Engineer: Which surface of this Flavobacteriaceae heme oxygenase does our 66-residue minibinder cover?

The target sequence: MLNSLRDSTKKLHEELEKENLAGQIISHEISLDDYKLLLLQNYIAYKITEAEISKFIPSYQSDKTDKLAKDLAALGVDNSISKEFEEKFRLNSYEEALGAAYVVLGSALGGVYISKELPNCPALNGVPQPHFFNGDRDGVKSWNKFVKELKAEDFTETQINEASKKAMDTFEFFGLVFKETSLIPNCKIS

The starting binder: MKKLTKEEKKKGYEKLEKRVRKIFREVIKSDDGDFTEEDVEDAVEHFLEMAGLFFEDILLQAILNQ

Here is the predicted structure of the unmutated complex.
């Protein structure tokens, strides 16, 4: 299972990287407007994917959507555009939810690294203490729990293929969110 | 953004792996849970895979400039 999820998603990096504003946090060059957009992008992506995962994995717990909503509200950013993406992502099985959870929980590990760079961004000097990029262990803990649960279960080739296909679809959905929201005029974000 | 050579990417990944491992060990030390060195290595491996998908060139350029 886990190796197939990794192998199937490797080919997507070039397109996703072009649209990912989190890199500007790493270079310490992110503007406040782009930081607001990045939080909105993550809110849309996590809200929609986590809602679908929870339908098929009842034990799935996440506060990422709530943390993002708090950070957006503190910055005066309207999040209602998320409704325009709700029909663009669907899960139809437990196996598909495993593929989606792989992407969602795995991406949260990046947030731990990003949190270490956030204080070095001069444009964010006046921003309230972030809830989403807070450097806590939740991303690592959730990932380790998920990996242990995957390793403890036996899967058929068909189940592995369903999960891997949906993992690719979930990456593509993140890319779609990043690309389409980057076309929003900055005045609507400010 | 400059394209990195194959050798620059290799060096950058070696440096990035060391930094990420240090961060994840520090995060896990602050937790009272049952985390092992295997759990740290699994998280590091996955971070390098996911980071490679979202912001590889920026991460590598930043780490090589340190």
């Amino acid at each position: 299972m886990l190796n197939s999820l990794r192998d199937s998603t490797k080919k997507l990096h070039e397109e996703l990287e072009k649209e990912n504003l989190a890199g500007q946090i790493i270079s310490h060059e992110i503007s406040l407007d782009d930081y607001k957009l990045l939080l909105l992008q993550n809110y849309i992506a996590y809200k929609i994917t986590e809602a679908e995962i929870s339908k098929f994995i009842p034990s799935y717990q996440s506060d990422k959507t709530d943390k993002l909503a708090k950070d957006l509200a503190a910055l005066g950013v309207d999040n209602s555009i998320s409704k325009e993406f709700e029909e663009k992502f669907r899960l139809n099985s437990y196996e598909e939810a495993l593929g989606a959870a792989y992407v969602v929980l795995g991406s949260a590990l990046g947030g731990v690294y990003i949190s270490k760079e956030l204080p070095n961004c001069p444009a964010l000097n006046g921003v309230p203490q972030p809830h989403f990029f807070n450097g806590d262990r939740d991303g690592v803990k959730s990932w380790n729990k998920f990996v242990k649960e995957l390793k403890a279960e036996d899967f058929t080739e068909t189940q592995i293929n369903e999960a891997s296909k949906k993992a690719m679809d979930t990456f593509e959905f993140f890319g779609l969110v990043f690309k389409e929201t980057s076309l929003i005029p900055n005045c609507k974000i400010s | 953004m400059k394209k990195l050579t194959k050798e620059e990417k290799k060096k950058g990944y070696e440096k990035l792996e060391k930094r990420v491992r240090k961060i994840f060990r520090e995060v896990i030390k602050s937790d009272d849970g049952d985390f092992t060195e295997e759990d740290v290595e699994d998280a590091v491996e996955h971070f390098l895979e996911m980071a490679g998908l979202f912001f590889e060139d920026i991460l590598l350029q930043a780490i090589l400039n340190q």

Analyst: A largely helical face. Binder helix 1 lies against target Tyr113 and Val140, helix 2 covers Leu109 and Trp143, and helix 3 reaches Glu17 and Ile26. All structures and binding outcomes here come from computed predictions, not measurements.

Engineer: The best design so far is the parent for each trial. What comes of changing binder aspartate 42 to tyrosine?

Analyst: It scores level with the parent. A salt bridge to target Lys151 gives way to a hydrogen bond with Arg6 and packing against Arg6, Trp143 and Val147. The trade seems even, and Asp42 stays.

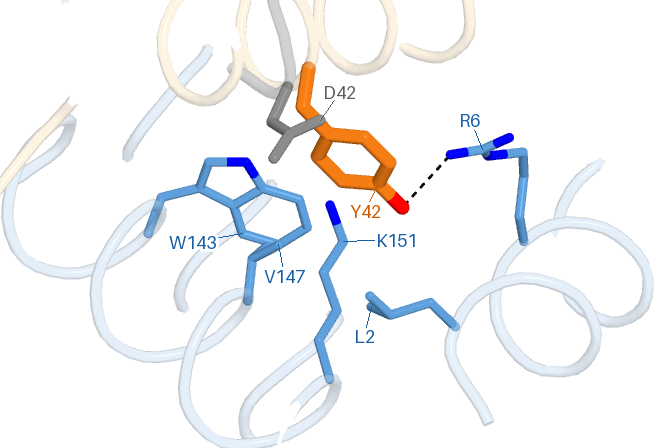
Aspartate 42 to tyrosine near target Arg6, Trp143 and Lys151, with the old side chain gray, the new one orange and target residues blue. Throughout, dashed lines are the polar contacts of just the one model drawn; the discussion ignores those that don't recur across predictions.

Engineer: What about aspartate 31 to serine, aspartate 39 to leucine, histidine 46 to methionine and phenylalanine 54 to tyrosine together?

Analyst: Predicted affinity holds steady, so none is kept. Binder Leu39 gives up the salt bridge to target Lys148 and rests on Asn144. The binder's Ser31 settles against target Arg137, its Met46 keeps histidine's neighbours, and its Tyr54 adds target Leu16. Individual effects may cancel.

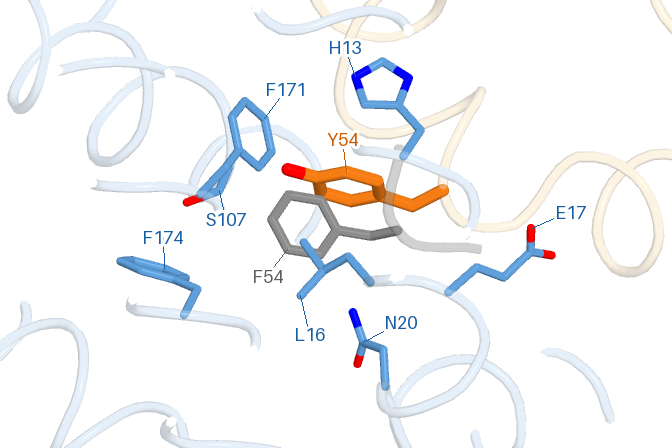
Phenylalanine 54 to tyrosine, with target Leu16, Glu17 and Phe171.

Engineer: And aspartate 39 to glutamate alone?

Analyst: Another tie in silico. The longer side chain keeps its charge but only grazes target Asn144 and Lys148, suggesting that the parent's salt bridge to Lys148 is dispensable.

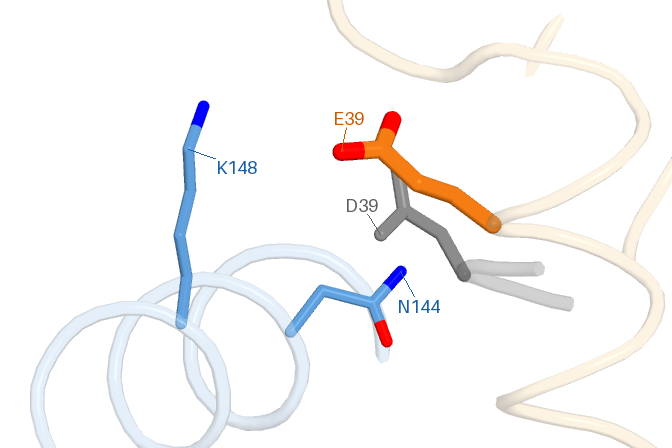
Aspartate 39 to glutamate beside target Asn144 and Lys148.

Engineer: How does phenylalanine 47 to serine fare with aspartate 57 to phenylalanine?

Analyst: It is a predicted loss, with no reliable placement of the binder. In the parent, Phe47 covers target Leu109, Gly110 and Tyr113, while binder Asp57 makes a backbone hydrogen bond with target Glu17 despite their like charges. Removing the ring may uncover a nonpolar patch, but either mutation could be responsible.

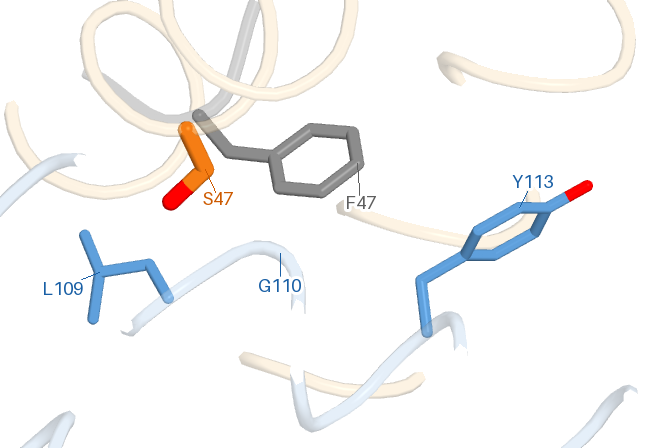
Phenylalanine 47 to serine, with target Leu109, Gly110 and Tyr113.

Engineer: Suppose we combine leucine 53 to phenylalanine and isoleucine 58 to phenylalanine?

Analyst: The pair scores about the same as the parent and is set aside. Binder Phe53 retains target Lys10 and His13 but loses Phe171, and binder Phe58 meets target Gly23 and Ile26 as isoleucine does. The larger rings find no new partners.

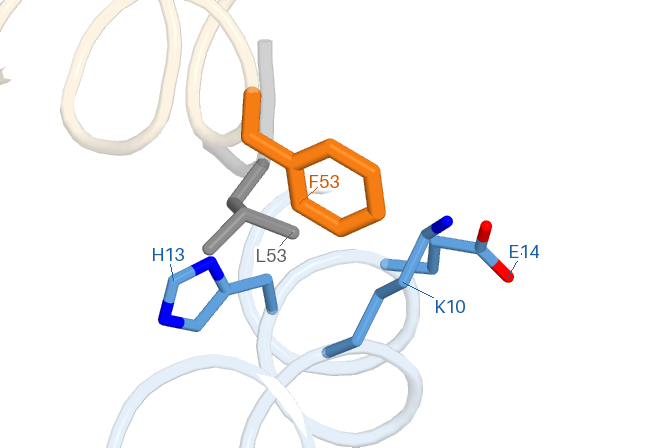
Leucine 53 to phenylalanine near target Lys10 and His13, with the old binder laid onto the new pose.

Engineer: What does aspartate 31 to asparagine do?

Analyst: It leaves predicted affinity essentially unchanged. The amide lies against target Arg137, which the aspartate only brushes, but the closer contact brings no evident benefit. The parent stands.

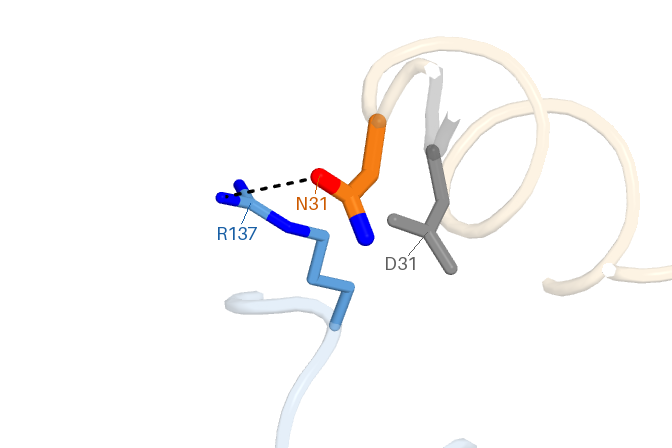
Aspartate 31 to asparagine beside target Arg137.

Engineer: And glutamate 45 to tryptophan?

Analyst: Neither a predicted gain nor a loss. The salt bridge to target Arg6 disappears and the tryptophan finds no lasting partner, so this position appears to contribute little. Binder Glu45 remains.

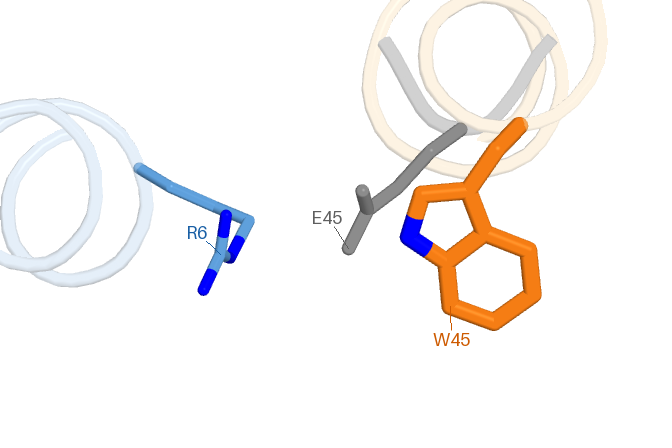
Glutamate 45 to tryptophan beside target Arg6.

Engineer: Take valine 20 to proline, glutamate 56 to aspartate, aspartate 57 to asparagine and leucine 59 to glutamine. What happens?

Analyst: That set scores below the parent, and its pose is uncertain. The parent's Val20 and Leu59 both touch target Tyr113, while its Glu56 and Asp57 make backbone hydrogen bonds with target Glu17. Proline may disrupt helix 1, and glutamine may suit a nonpolar contact poorly, but the trial separates neither effect.

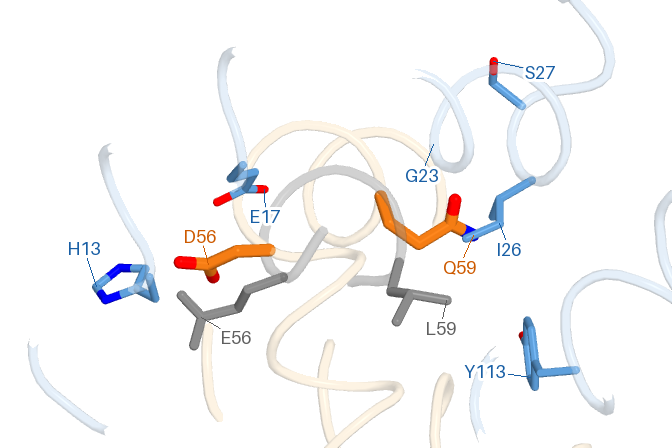
Leucine 59 to glutamine and glutamate 56 to aspartate, laid onto the parent's pose near target Glu17, Ile26 and Tyr113.

Engineer: What about leucine 59 to tyrosine?

Analyst: A predicted gain, and this becomes the parent. Tyrosine touches the same target residues, Ile26 and Tyr113, and its broad ring may fill the space between them better. Nearby, binder Phe54 and Phe55 now lean on target Glu17, and a backbone hydrogen bond to it passes from binder Glu56 to Phe55.

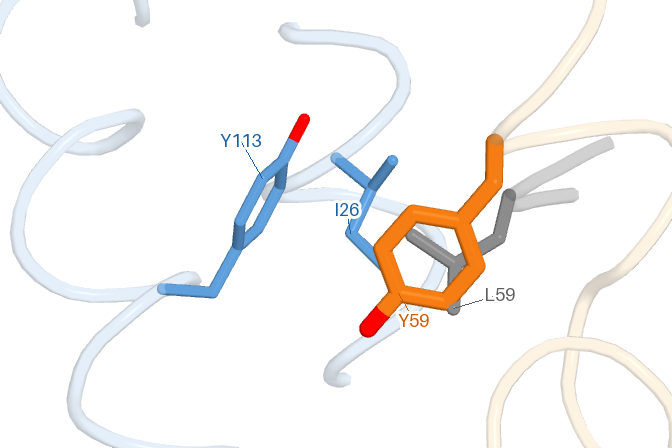
Leucine 59 to tyrosine, with target Ile26 and Tyr113.

Engineer: On that parent, how does arginine 19 to lysine do?

Analyst: It underperforms in silico. Both side chains lie along target Tyr113 and form a salt bridge with Glu117, so the local contacts don't explain the result. Farther away, binder Phe55 loses its hydrogen bond to target Glu17 and its contact with Ile26.

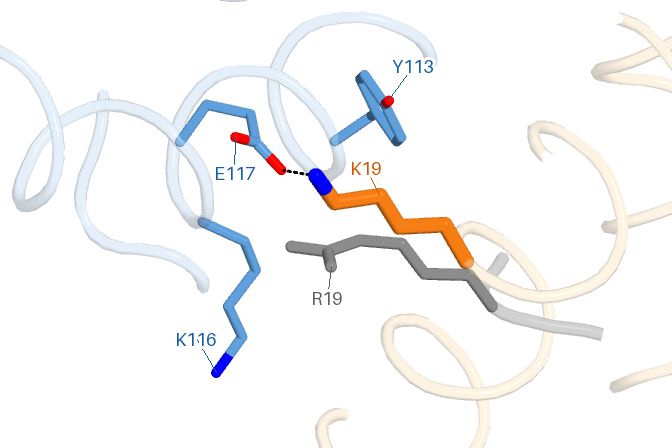
Arginine 19 to lysine near target Tyr113, Lys116 and Glu117.

Engineer: And valine 27 to alanine?

Analyst: Predicted affinity decreases. Valine reaches target Arg137 and Val140, whereas alanine here reaches only Arg137, and binder Phe55 again loses its hydrogen bond. Reduced packing may matter in this parent, which stays in place.

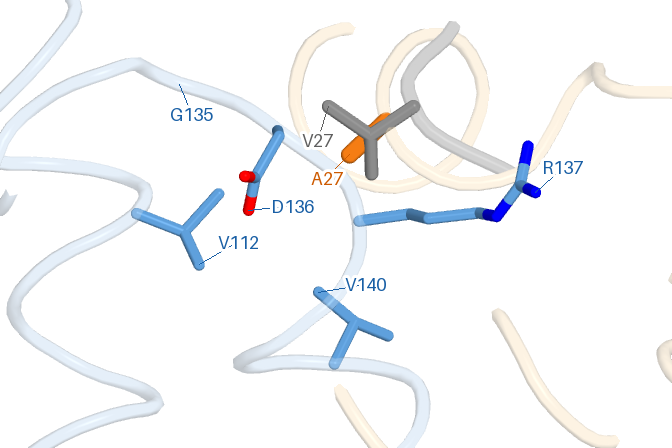
Valine 27 to alanine near target Val112, Arg137 and Val140.

Engineer: What follows from leucine 16 to methionine, arginine 19 to tyrosine, phenylalanine 47 to histidine and isoleucine 58 to methionine?

Analyst: The variant scores below the parent, and its pose shifts. Binder Tyr19 replaces the salt bridge to target Glu117 with a hydrogen bond to Lys116, and binder Met58 leaves target Ile26. Binder positions 16, 20, 23 and 47 all loosen or lose their hold on target Tyr113. That could be the cost, though no single mutation can be blamed.

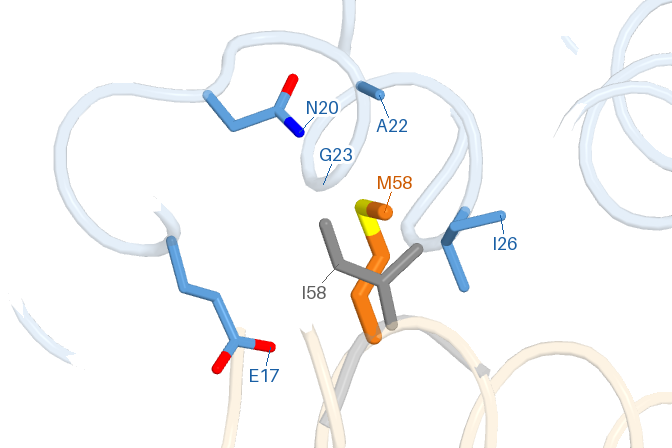
Isoleucine 58 to methionine near target Glu17, Ala22, Gly23 and Ile26, with the old binder laid onto the new pose.

Engineer: How about phenylalanine 55 to lysine?

Analyst: That brings a predicted loss. The ring spreads across target Glu17, Asn20, Ala22, Gly23 and Ile26, while lysine instead pairs with target Glu14. An exposed salt bridge probably cannot repay the lost packing and backbone hydrogen bond.

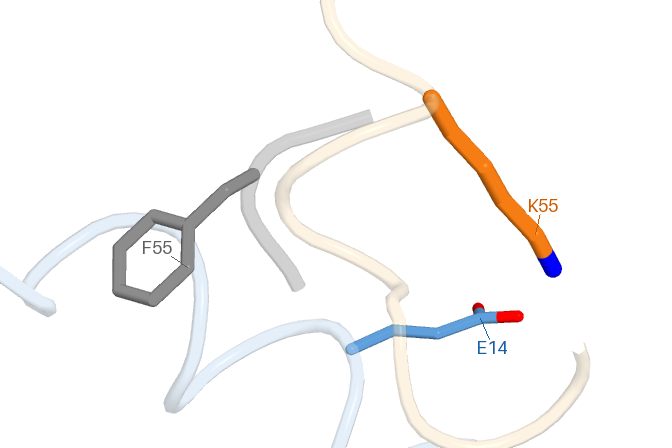
Phenylalanine 55 to lysine beside target Glu14, with the old binder laid onto the new pose.

Engineer: And leucine 53 to threonine?

Analyst: It underperforms the parent in silico. Leucine rests on target Lys10 and His13, but threonine merely skims Glu14. Binder Phe54 also loses target Phe171, and binder Phe55 its hydrogen bond, so threonine, a poor helix former, may unsettle the start of helix 3.

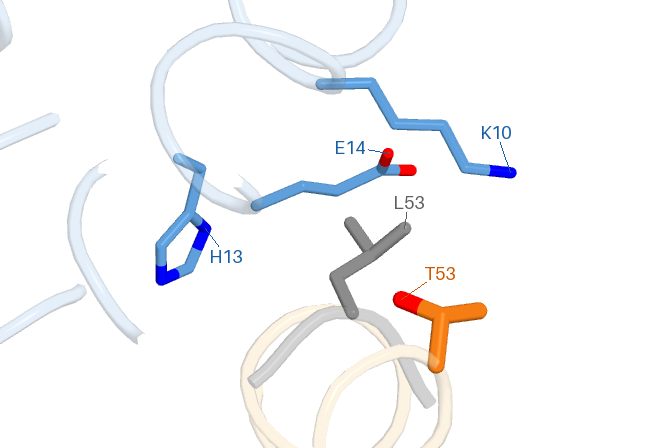
Leucine 53 to threonine, with target Lys10, His13 and Glu14.

Engineer: What of isoleucine 23 to leucine, alanine 43 to aspartate, alanine 51 to threonine and leucine 53 to glutamate?

Analyst: Predicted affinity increases, and all four pass into the new parent. Binder Leu23 adds target Val112 to Tyr113 and Lys116. Binder Asp43 stays against target Leu109 while its carboxylate can accept hydrogen bonds, now formed with Trp143 and Asn144. Binder Thr51 hardly reaches target Glu14, and binder Glu53 has no stable contact, so leucine's packing there is not essential. Positions 23 and 43 are plausible contributors, but neither is tested alone.

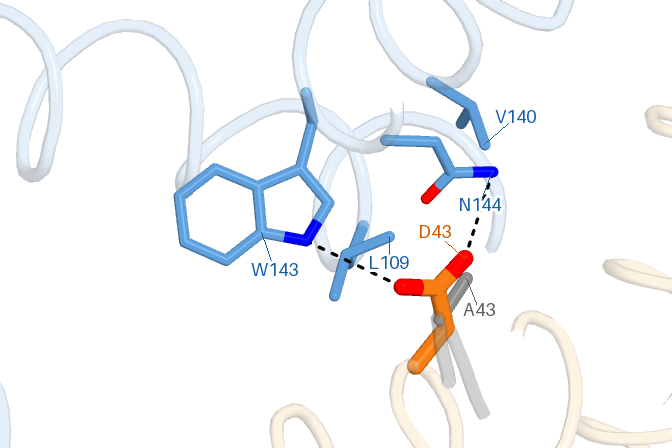
Alanine 43 to aspartate among target Leu109, Val140, Trp143 and Asn144.

Engineer: How do aspartate 31 to glycine, phenylalanine 47 to aspartate, phenylalanine 54 to leucine and isoleucine 58 to tyrosine fare together?

Analyst: They give a large predicted loss and no dependable pose. The parent's Asp31 touches target Lys141, its Phe54 target Glu17 and Lys18, and its Ile58 target Gly23 and Ile26. Its Phe47 covers the patch around target Leu109, where burying a charge could be costly, although the other mutations may share the blame.

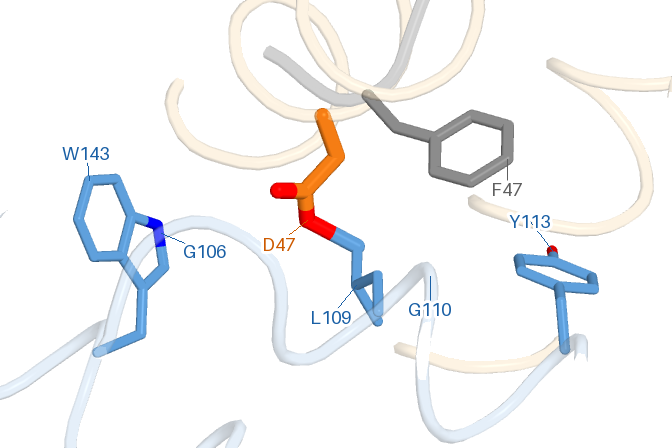
Phenylalanine 47 to aspartate near target Leu109, Gly110 and Tyr113.

Engineer: What if arginine 19 to lysine and valine 27 to alanine are combined on the current parent?

Analyst: The pair outperforms it in silico and is carried forward, although each alone scores below the earlier parent. Binder Lys19 keeps target Tyr113 and Glu117, and binder Ala27 loses target Val112 but this time holds both Arg137 and Val140. Binder Glu49 and Met50 gain contacts with target Lys10. Perhaps the binder seats differently, but the pairing and the changed parent can't be separated as causes.

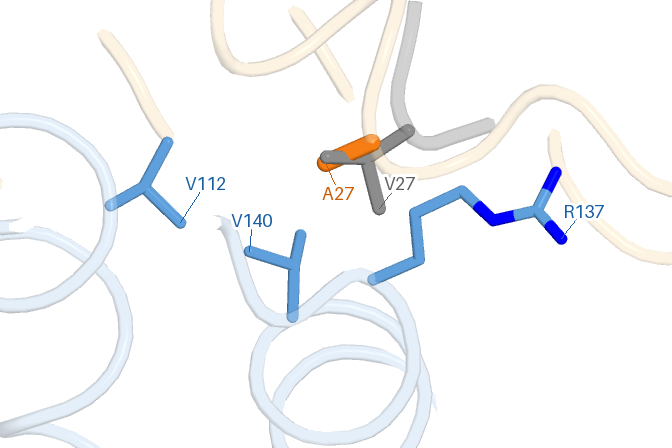
Valine 27 to alanine, with target Val112, Arg137 and Val140.

Engineer: And alanine 27 to glycine, isoleucine 28 to leucine, aspartate 42 to glycine and glutamate 53 to alanine?

Analyst: That scores far below the parent and cannot be placed with confidence. The parent's Ile28 and Glu53 make only glancing contact. The glycines remove a methyl group beside target Arg137 and Val140 and the charge paired with Lys151. They may also destabilize their helices, though the cause is unresolved.

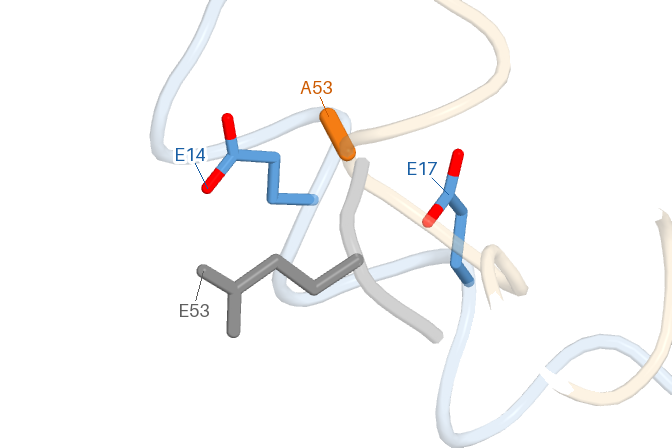
Glutamate 53 to alanine near target Glu14 and Glu17, with the variant laid onto the parent's pose.

Engineer: Which design is best overall?

Analyst: The one carrying Lys19, Leu23, Ala27, Asp43, Thr51, Glu53 and Tyr59. It scores far above the start, with a confidently predicted interface.

Its sequence: MKKLTKEEKKKGYEKLEKKVRKLFREAIKSDDGDFTEEDVEDDVEHFLEMTGEFFEDIYLQAILNQ

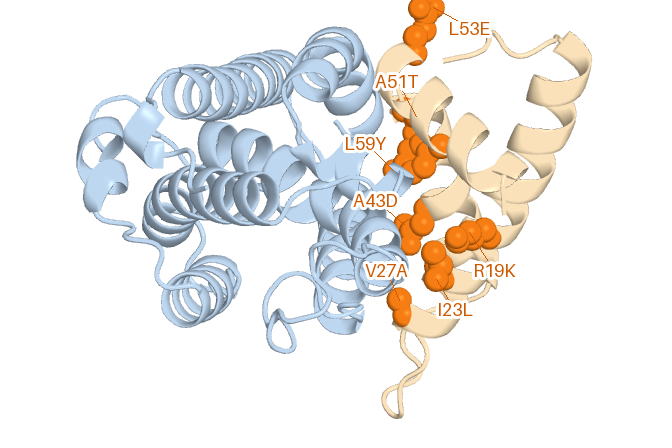
The whole final complex, with the target pale blue, the binder pale orange and side chains that differ from the start as orange spheres.

Engineer: So what does this target want from a binder?

Analyst: The predictions favor nonpolar packing around target Tyr113 and Ile26. The binder supplies it through aliphatic side chains at 16, 20, 23 and 58 and aromatic rings at 55 and 59, both rings supported by single mutations. Binder position 19 offers a positive charge to target Glu117. Over target Leu109, the favored design places Phe24, His46 and Phe47, alongside an Asp43 that hydrogen-bonds to target Trp143 and Asn144. A small nonpolar residue at binder position 27 meets target Val140, though the best choice there and at 19 depends on the surrounding sequence.

The salt bridges from binder positions 39, 42 and 45 each look replaceable. The predictions argue against lysine at 55 and threonine at 53 and, on the weaker evidence of combined mutations, against polar replacements for Phe47 and proline or glycine within the binder's helices.